Computed binders for leucine-rich repeat-containing protein 57 of Mytilus galloprovincialis

The target is leucine-rich repeat-containing protein 57 from the mussel Mytilus galloprovincialis, possibly one domain of it, and the binder is a 63-residue minibinder.

Target sequence: MKINYMAATANRIYFLKSLILNNNKLESLPAEIGNLKKLETLSLENNHITSVPSSLCNLTNLRTVNLSGNHIKVFPADLSKLRQLDALNLSRNGITTIPESVSSCQAIEINLNQNQVSVLPESVAKCPRLKVLRLEENCLEISAFTPQIMKHSQIALLAIEGNVFDFKQFNNLDGYEEYMERFTATKKKFN
Starting binder sequence: MTEEEKKILEEIIEFFKENGVKPKIDIENKSINITFPAPKVEAKRLIDLLLMAEEKVKEKLKL

Predicted starting complex, target first:
């Protein structure tokens, strides 16, 4: 009886579920971070991180990863292995390429605002749960928004301001109306 | 929060202070959130301390 109460209490109190290391000068993370097995939230906003260890994919309970405001130049593709990932924030880094392997990423939201992305792989349209893709202040031309993304993806919010096109070009895309139907239907849910 | 939970939290805080690190610890929905606003230690040292603290909590559970 006493043991059962303590176990229930411990499962709610004694396991680290959220680690926030924002506004530090971290250049990297040790591989041992992959031993924090109960972690659900990892925030490393505004550090000097250039890459993350592959051991992060061992954190099978991760739901939120925030790596905004770092020095990441290569999309951390190993994070696509996180089966419970809901939100990935990679804004304000130096990312130039989204890999084809992004199609395995489970995130509902990917934030790539303020990077140097110039193309979108069509595999982005195959992400199983991706609803929100933020791409503000990148190097995208209008040709990045293919019918596969506009018509045949489930992406319901494309944040696209500050790229190499205007909104009139975006509004004239093949698939814009299909996208707007998803956007309108989802806006009430996410807003 | 129970008296046992409060005591364990105090032990965790003291453990970090003894090791020269002052975390900000919040309990929300019985989850422990640890913030390090300006750690004066290396990332590896910090992670090692977190793992040691987690092990101390597991030991207290069994008592």
């Amino acid at each position: 009886m006493k043991i059962n109460y303590m176990a229930a209490t411990a499962n709610r109190i004694y396991f680290l579920k959220s680690l926030i290391l924002n506004n530090n000068k971290l250049e990297s993370l040790p591989a041992e971070i992959g031993n924090l097995k109960k972690l659900e939230t990892l925030s490393l906003e505004n550090n000097h991180i250039t890459s993350v260890p592959s051991s992060l994919c061992n954190l099978t309970n991760l739901r939120t990863v925030n790596l905004s405001g770092n020095h990441i130049k290569v999309f951390p593709a190993d994070l696509s292995k996180l089966r419970q990932l809901d939100a990935l924030n990679l804004s304000r880094n130096g990312i130039t390429t989204i890999p084809e392997s992004v199609s395995s990423c489970q995130a509902i939201e990917i934030n790539l605002n303020q990077n140097q992305v110039s193309v979108l792989p069509e595999s982005v349209a195959k992400c199983p749960r991706l609803k929100v893709l933020r791409l503000e202040e990148n190097c995208l031309e209008i040709s990045a928004f293919t019918p596969q993304i506009m018509k045949h993806s489930q992406i319901a919010l494309l944040a696209i301001e500050g790229n190499v096109f205007d909104f009139k070009q975006f509004n004239n895309l093949d698939g814009y109306e299909e996208y707007m139907e998803r956007f309108t239907a989802t806006k009430k849910k996410f807003n | 929060m129970t008296e046992e939970e409060k005591k364990i939290l105090e032990e965790i805080i003291e453990f970090f202070k003894e090791n020269g690190v002052k975390p900000k610890i919040d309990i929300e929905n019985k989850s422990i959130n640890i913030t390090f606003p300006a750690p004066k230690v290396e990332a590896k040292r910090l992670i090692d301390l977190l793992l040691m603290a987690e092990e101390k909590v597991k030991e207290k559970l069994k008592l």

Every structure and every binding outcome below was computed by a model; none was measured in the laboratory.

1. The first mutant carried A43V, on the binder's second helix. Ala43 sat close to the target's Leu26, Ser28 and Pro30 but made only faint contact with them. Applied to this binder, A43V was predicted to be neutral for binding the target, so the starting design remained the best design so far. In the model, Val43 rested more firmly against Leu26 and Pro30. The added greasy surface was probably too small to matter.

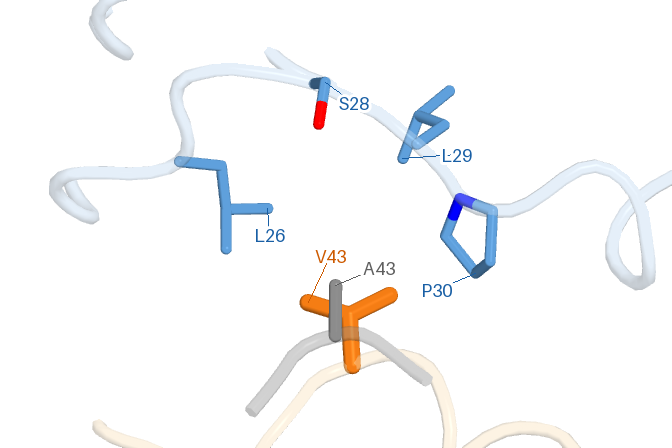
Close-up of A43V, with the old side chain in gray, the new one in orange and the target's Leu26, Ser28, Leu29 and Pro30 in blue. Dashes in these pictures mark polar contacts in a single prediction; the text follows the consensus of the predictions, so the two can differ.

2. The next mutant combined L50F + L61A, both on helix 2. Leu50 lay against the target's Leu16, Leu19 and Leu36, while Leu61, near the end of the helix, touched the target's Ala10 and Tyr14. With L50F + L61A introduced, binding to the target was predicted to weaken, and the pair was dropped. The model could not place this mutant reliably, so its new contacts can't be read. One change enlarged a side chain and the other shortened one, and either could have disturbed the greasy packing; the pair doesn't say which.

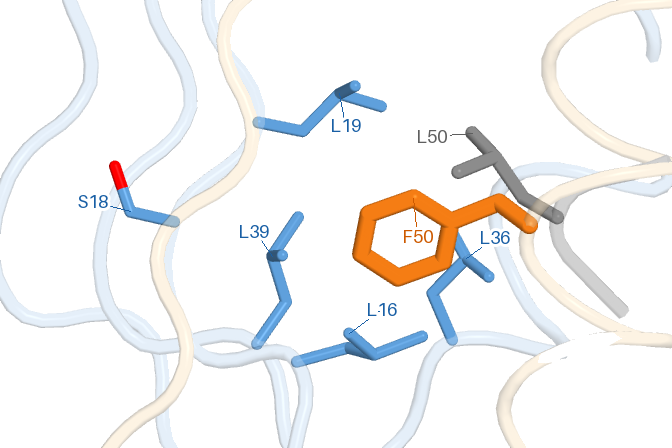
Close-up of L50F, with the target's Leu16, Ser18, Leu19, Leu36 and Leu39.

3. This mutant joined T35E + I47V. Thr35, on the binder's second strand, touched the target's Ile20; Ile47, on helix 2, packed against the target's Pro30, Glu32 and Ile33. The predicted outcome of T35E + I47V was a large loss of binding to the target, and the starting design was kept. Again there was no trustworthy placement to inspect. A negative charge facing Ile20 is a plausible culprit, since charged groups sit poorly against greasy ones, but the smaller Val47 was never tested apart from it.

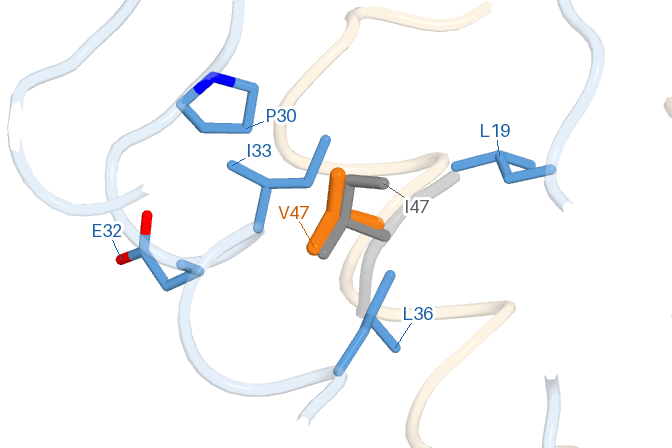
Close-up of I47V, with the target's Leu19, Pro30, Glu32, Ile33 and Leu36.

4. Next came P39F + K58F. Pro39, in the loop before helix 2, touched the target's Asn24, and Lys58, late in helix 2, lay against the target's Phe15. Predicted effect on affinity, P39F + K58F: beneficial. The double mutant became the best design so far. Phe39 now reached the target's Leu21, Asn24 and Leu26, and its backbone hydrogen-bonded to Asn24. Phe58 stayed on Phe15, and the binder's Ile8 and Ile12 gained contact with the target's Ile13 and Phe15. More aromatic, greasy surface at both sites may explain the gain, though the two changes can't be ranked.

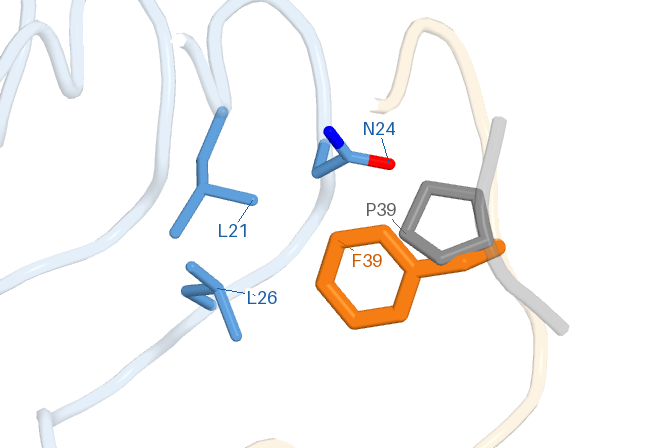
Close-up of P39F, with the target's Leu21, Asn24 and Leu26.

5. A43D returned to the helix 2 position where the binder's Ala43 now packed against the target's Pro30. If A43D is made, the model expects the binder to bind the target much worse, so Ala43 stayed. The mutant had no dependable modelled position, and its contacts are unknown. The likely problem is charge: aspartate is negative and prefers water, whereas Pro30 offers a nonpolar surface. Valine at the same site, which is uncharged, had been tolerated.

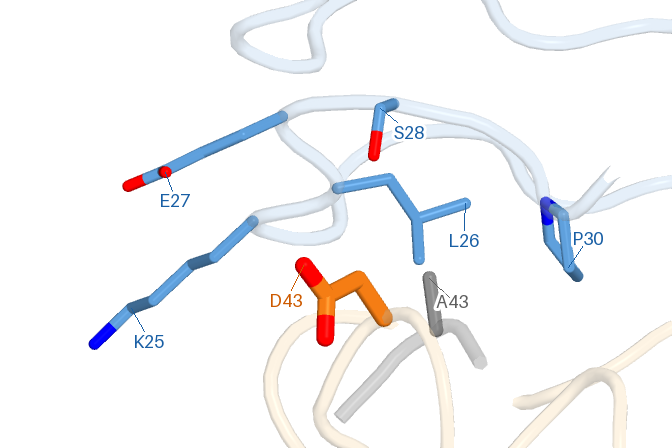
Close-up of A43D, with the target's Lys25, Leu26, Glu27, Ser28 and Pro30.

6. F36I changed the end of the binder's second strand. Phe36 packed against the target's Leu19 and Leu21, while its backbone hydrogen-bonded with Ile20 and Asn24. Applied to this binder, F36I was predicted to be beneficial for binding the target, and it was carried forward. Ile36 kept both backbone partners and Leu21 but lost Leu19. The binder also shifted: Glu5 gained a hydrogen bond to the target's Tyr14, and Ile8 moved from Ile13 to Tyr14. Since residue 36 itself touched less, the gain may owe more to this resettling than to the new side chain.

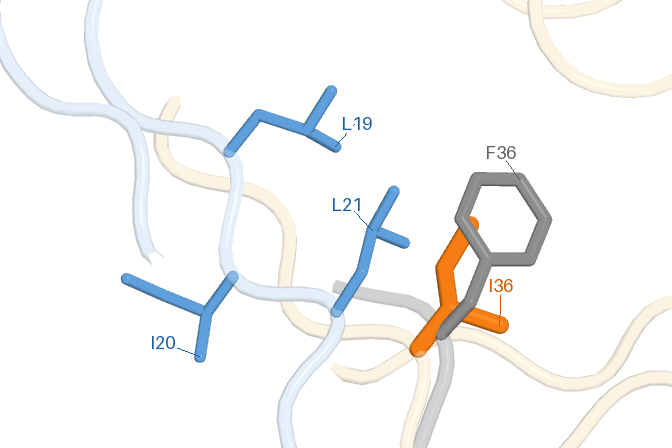
Close-up of F36I, with the target's Leu19, Ile20 and Leu21.

7. L50Y altered the middle of helix 2, where the binder's Leu50 still packed among the target's Leu16, Leu19 and Leu36. If L50Y is introduced into the binder, binding to the target is predicted to weaken greatly; Leu50 was retained. The model gave no placement firm enough to show where Tyr50 went. Tyrosine is bulkier than leucine and carries a polar hydroxyl, and both features probably suit a cluster of leucines poorly.

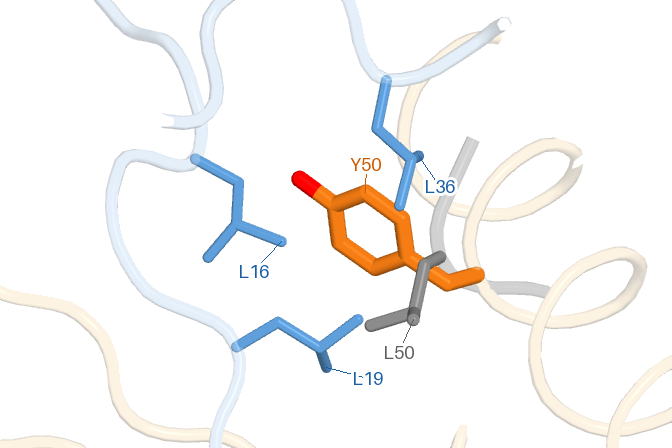
Close-up of L50Y, with the target's Leu16, Leu19 and Leu36.

8. L50Q + F58H changed two helix 2 residues together. Leu50 held the same three target leucines, and Phe58 now lay against the target's Arg12. The predicted outcome of L50Q + F58H was a large loss of binding to the target, so neither change was kept. The modelled arrangement was too uncertain to read. Glutamine's polar end is a likely poor match for the leucines around position 50, but the contribution of His58 can't be separated.

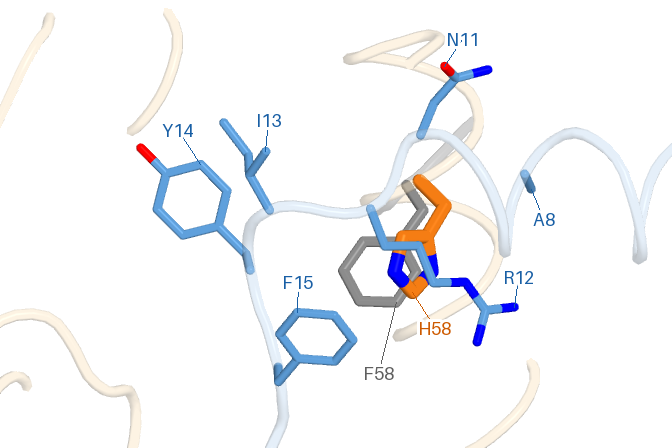
Close-up of F58H, laid onto the earlier design's pose, with the target's Ala8, Asn11, Arg12, Ile13, Tyr14 and Phe15.

9. N33F + L61R paired a strand change with one near the end of helix 2. The binder's Asn33 touched the target's Ser18, and its Leu61 packed against Tyr14. Predicted effect on affinity, N33F + L61R: strongly detrimental. The best design so far was unchanged. No reliable pose emerged. Phe33 would put a greasy ring where a polar side chain had faced a polar serine, and Arg61 would put a charge where leucine had been; either mismatch could be responsible.

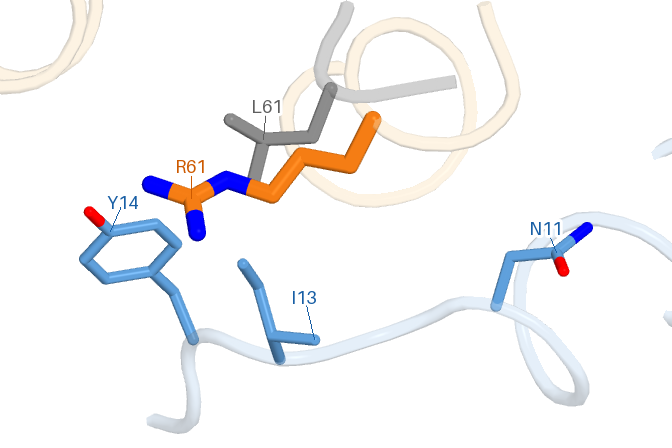
Close-up of L61R, laid onto the earlier design's pose, with the target's Asn11, Ile13 and Tyr14.

10. E59L changed a helix 2 residue that had no lasting contact with the target. If E59L is made, the binder is expected to bind the target about equally well, and Glu59 was kept. Leu59 only grazed the target's Arg12. Elsewhere, the binder's Glu5 lost its hydrogen bond to Tyr14, and Glu54 lost one to the backbone of Leu16. The position probably lies too far from the target's surface for its own side chain to count for much.

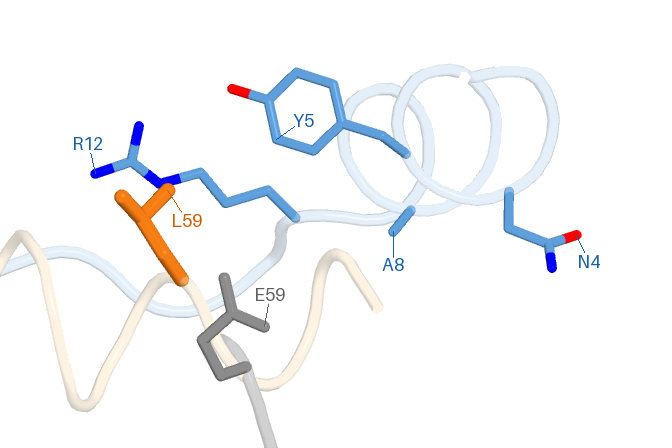
Close-up of E59L, with the target's Asn4, Tyr5, Ala8 and Arg12.

11. N33L took up the strand position by itself, with the binder's Asn33 resting on the target's Ser18. Applied to this binder, N33L was predicted to be highly detrimental to binding the target, and Asn33 remained. The binder shifted, leaving Leu33 against the target's Arg12 instead of Ser18, while the binder's Ile8, Ile27 and Ile32 all let go of Tyr14. A nonpolar leucine likely could not replace asparagine's polar match to serine.

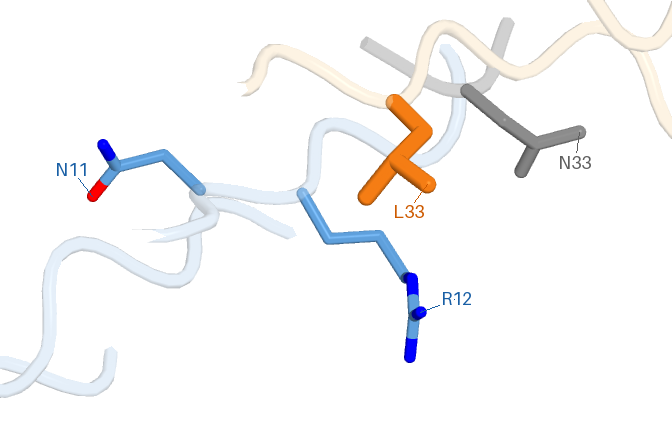
Close-up of N33L, with the old binder laid onto the new pose and the target's Asn11 and Arg12.

12. P37D + F39P changed two residues of the loop before helix 2. Pro37 skimmed the target's Asn22, Asn23 and Asn24. Phe39 packed on Asn24 and Leu26, with its backbone hydrogen-bonded to Asn24. With P37D + F39P introduced, binding to the target was predicted to weaken, and the pair was set aside. Asp37 still only skimmed Asn23 and Asn24, while Pro39 moved to Lys25. Ala38's backbone picked up a hydrogen bond to Asn24, but Ala43, Leu46 and Leu50 lost contacts with Pro30, Leu21 and Leu36. That lost greasy packing may explain the result; the two changes were not separated.

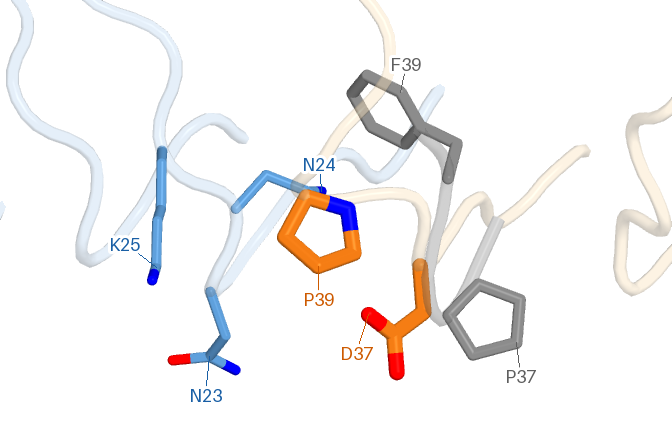
Close-up of P37D + F39P, with the old binder laid onto the new pose and the target's Asn23, Asn24 and Lys25.

13. V41I lengthened a loop side chain by one carbon. Val41 had no steady contact with the target. The predicted outcome of V41I was a gain in binding to the target, making this mutant the best design so far. Yet Ile41 did not touch the target either, and the model even lost two contacts elsewhere: Ile8 with Tyr14, and a backbone hydrogen bond between Lys30 and Phe15. The contacts do not explain the improvement.

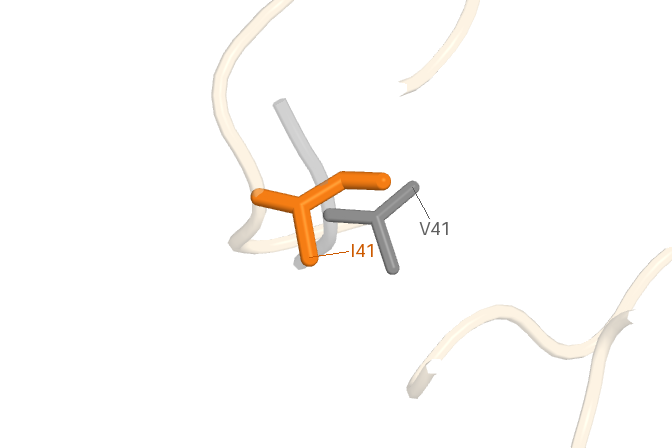
Close-up of V41I, where no target residue is close enough to be drawn.

14. L46M + L51I replaced two greasy helix 2 residues with two others. The binder's Leu46 packed on the target's Leu21, and its Leu51 on Asn35 and Leu36. Predicted effect on affinity, L46M + L51I: detrimental. Both leucines were kept. Met46 lost steady contact with the target, and Ile51 only brushed Glu32, Asn35 and Leu36. New contacts from Ile8 and Lys30 to Tyr14, and from Ala38 to Asn24, evidently did not compensate. The replacements are also nonpolar, so side-chain shape probably matters here, although the pair hides which site matters more.

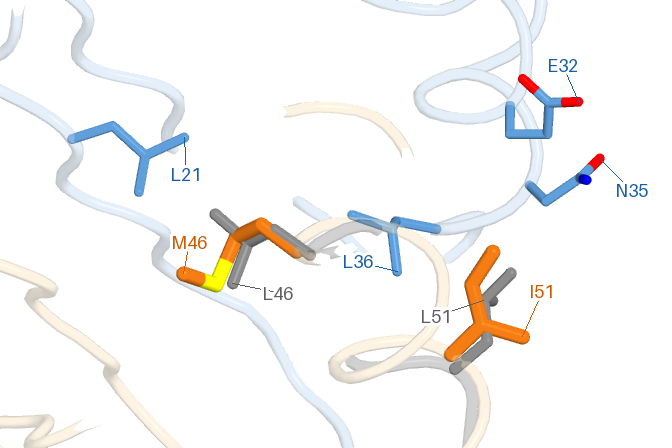
Close-up of L46M + L51I, with the target's Leu21, Glu32, Asn35 and Leu36.

15. F39Q put a polar side chain in the loop where the binder's Phe39 packed on the target's Asn24 and Leu26. If F39Q is made, the binder is predicted to bind the target much worse, so Phe39 stayed. The binder shifted. Gln39 hydrogen-bonded to Asn24 through its backbone but lost the packing, and contacts from Ala43 to Pro30 and from Lys44 to Glu32 disappeared. Losing the greasy ring beside Leu26 is a reasonable explanation.

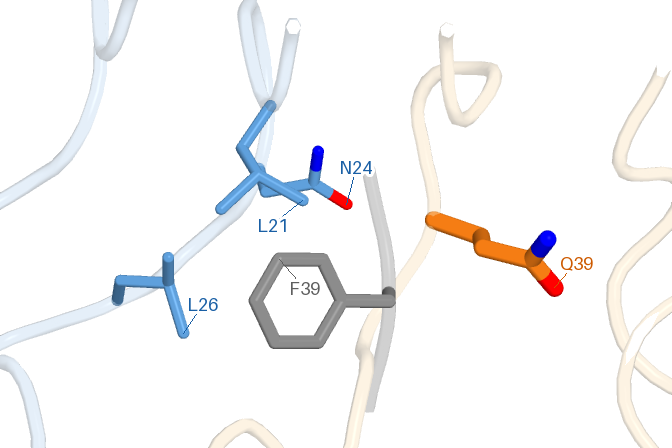
Close-up of F39Q, with the target's Leu21, Asn24 and Leu26.

16. S31W + F39Q joined that same loop change to one on strand 2. Ser31 touched only the target's Lys17, and Phe39 again packed on Asn24 and Leu26. Applied to this binder, S31W + F39Q was predicted to be beneficial for binding the target, and the double mutant became the best design so far. Trp31 spread across the target's Tyr14, Leu16, Lys17 and Lys38, while Gln39 kept only its backbone hydrogen bond to Asn24. Because F39Q alone was predicted to do harm, the gain points to Trp31, whose large aromatic surface probably outweighed the lost phenylalanine.

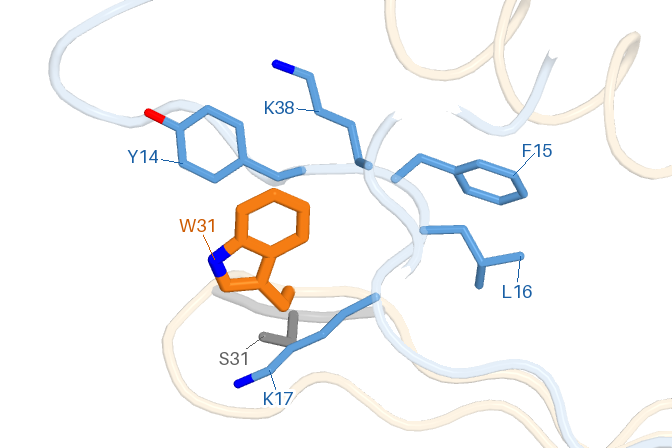
Close-up of S31W, with the target's Tyr14, Phe15, Leu16, Lys17 and Lys38.

17. A38G trimmed a loop residue. The binder's Ala38 packed on the target's Asn23. If A38G is introduced into the binder, binding to the target is predicted to weaken greatly, and Ala38 was retained. Gly38 made only slight contact with Asn22, Asn23 and Asn24. Farther away, Trp31 lost Leu16, Asn33's side chain lost its hydrogen bond to the backbone of Ser18, and Ile34 lost Phe15. Glycine has no side chain to fill alanine's place, which may have loosened the neighboring strand.

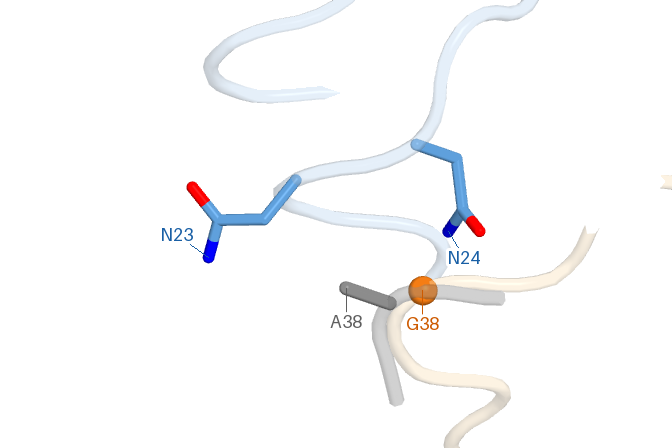
Close-up of A38G, with the target's Asn23 and Asn24.

18. K17R + A38G paired the glycine with a change on the binder's first helix. The binder's own Lys17 had no steady contact with the target, while Ala38 packed on the target's Asn23. The predicted outcome of K17R + A38G was a large loss of binding to the target, and neither change was kept. Arg17 also made no steady contact, and Gly38 again barely met the three asparagines. Trp31 traded Leu16 for Phe15, and Leu50 lost Leu36. Since A38G alone had a similarly large predicted cost, the glycine probably accounts for most of this one.

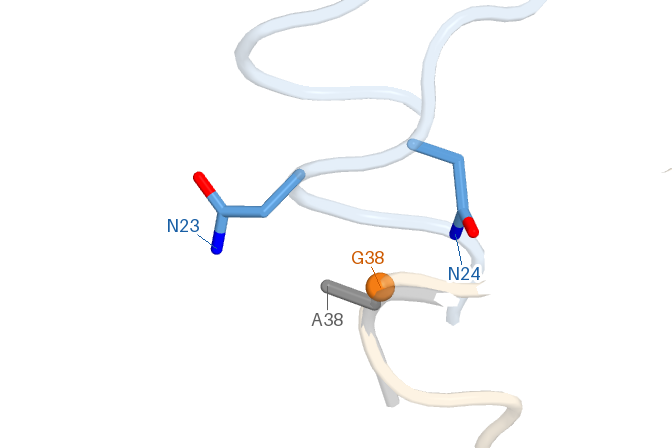
Close-up of A38G in the K17R + A38G mutant, with the target's Asn23 and Asn24.

The overall best is therefore the S31W + F39Q mutant, which also carries F36I, V41I and K58F from earlier rounds. It is predicted to bind far better than the starting design.

Final binder sequence: MTEEEKKILEEIIEFFKENGVKPKIDIENKWINITIPAQKIEAKRLIDLLLMAEEKVFEKLKL

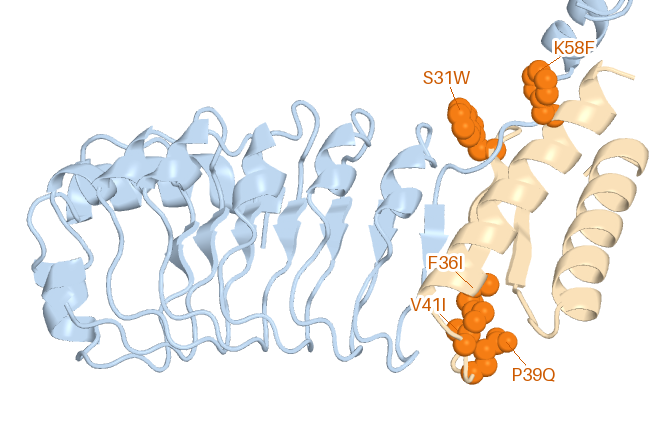
The whole final complex, with the target in pale blue, the binder in pale orange and the side chains that differ from the start as orange spheres.

What this target wants from a binder, as far as the predictions go, is a strand paired with its edge and a greasy helix beside it. On the strand, binder residues 32, 34 and 36 hydrogen-bond through their backbones to the target's stretch from Tyr14 to Asn24. The predictions favor isoleucine at 36, a broad aromatic at 31 to cover Tyr14, Leu16 and the lysines, and a polar asparagine at 33 facing Ser18.

On helix 2, they favor leucine at 50: phenylalanine, tyrosine and glutamine all came out worse, though only tyrosine was tested alone. Leucines at 46, 51 and 61 also look worth keeping, but were changed only in pairs. Position 43 needs something small and uncharged, and Lys44 can pair with the target's Glu32. In the loop, keep alanine at 38. Glutamine at 39 is favored only alongside Trp31; without it, phenylalanine did better. Isoleucine at 41 helped for reasons the contacts do not show.

Avoid a negative charge near Pro30, greasy replacements opposite Ser18 and glycine at 38. Be wary, with less certainty, of a charge facing Ile20.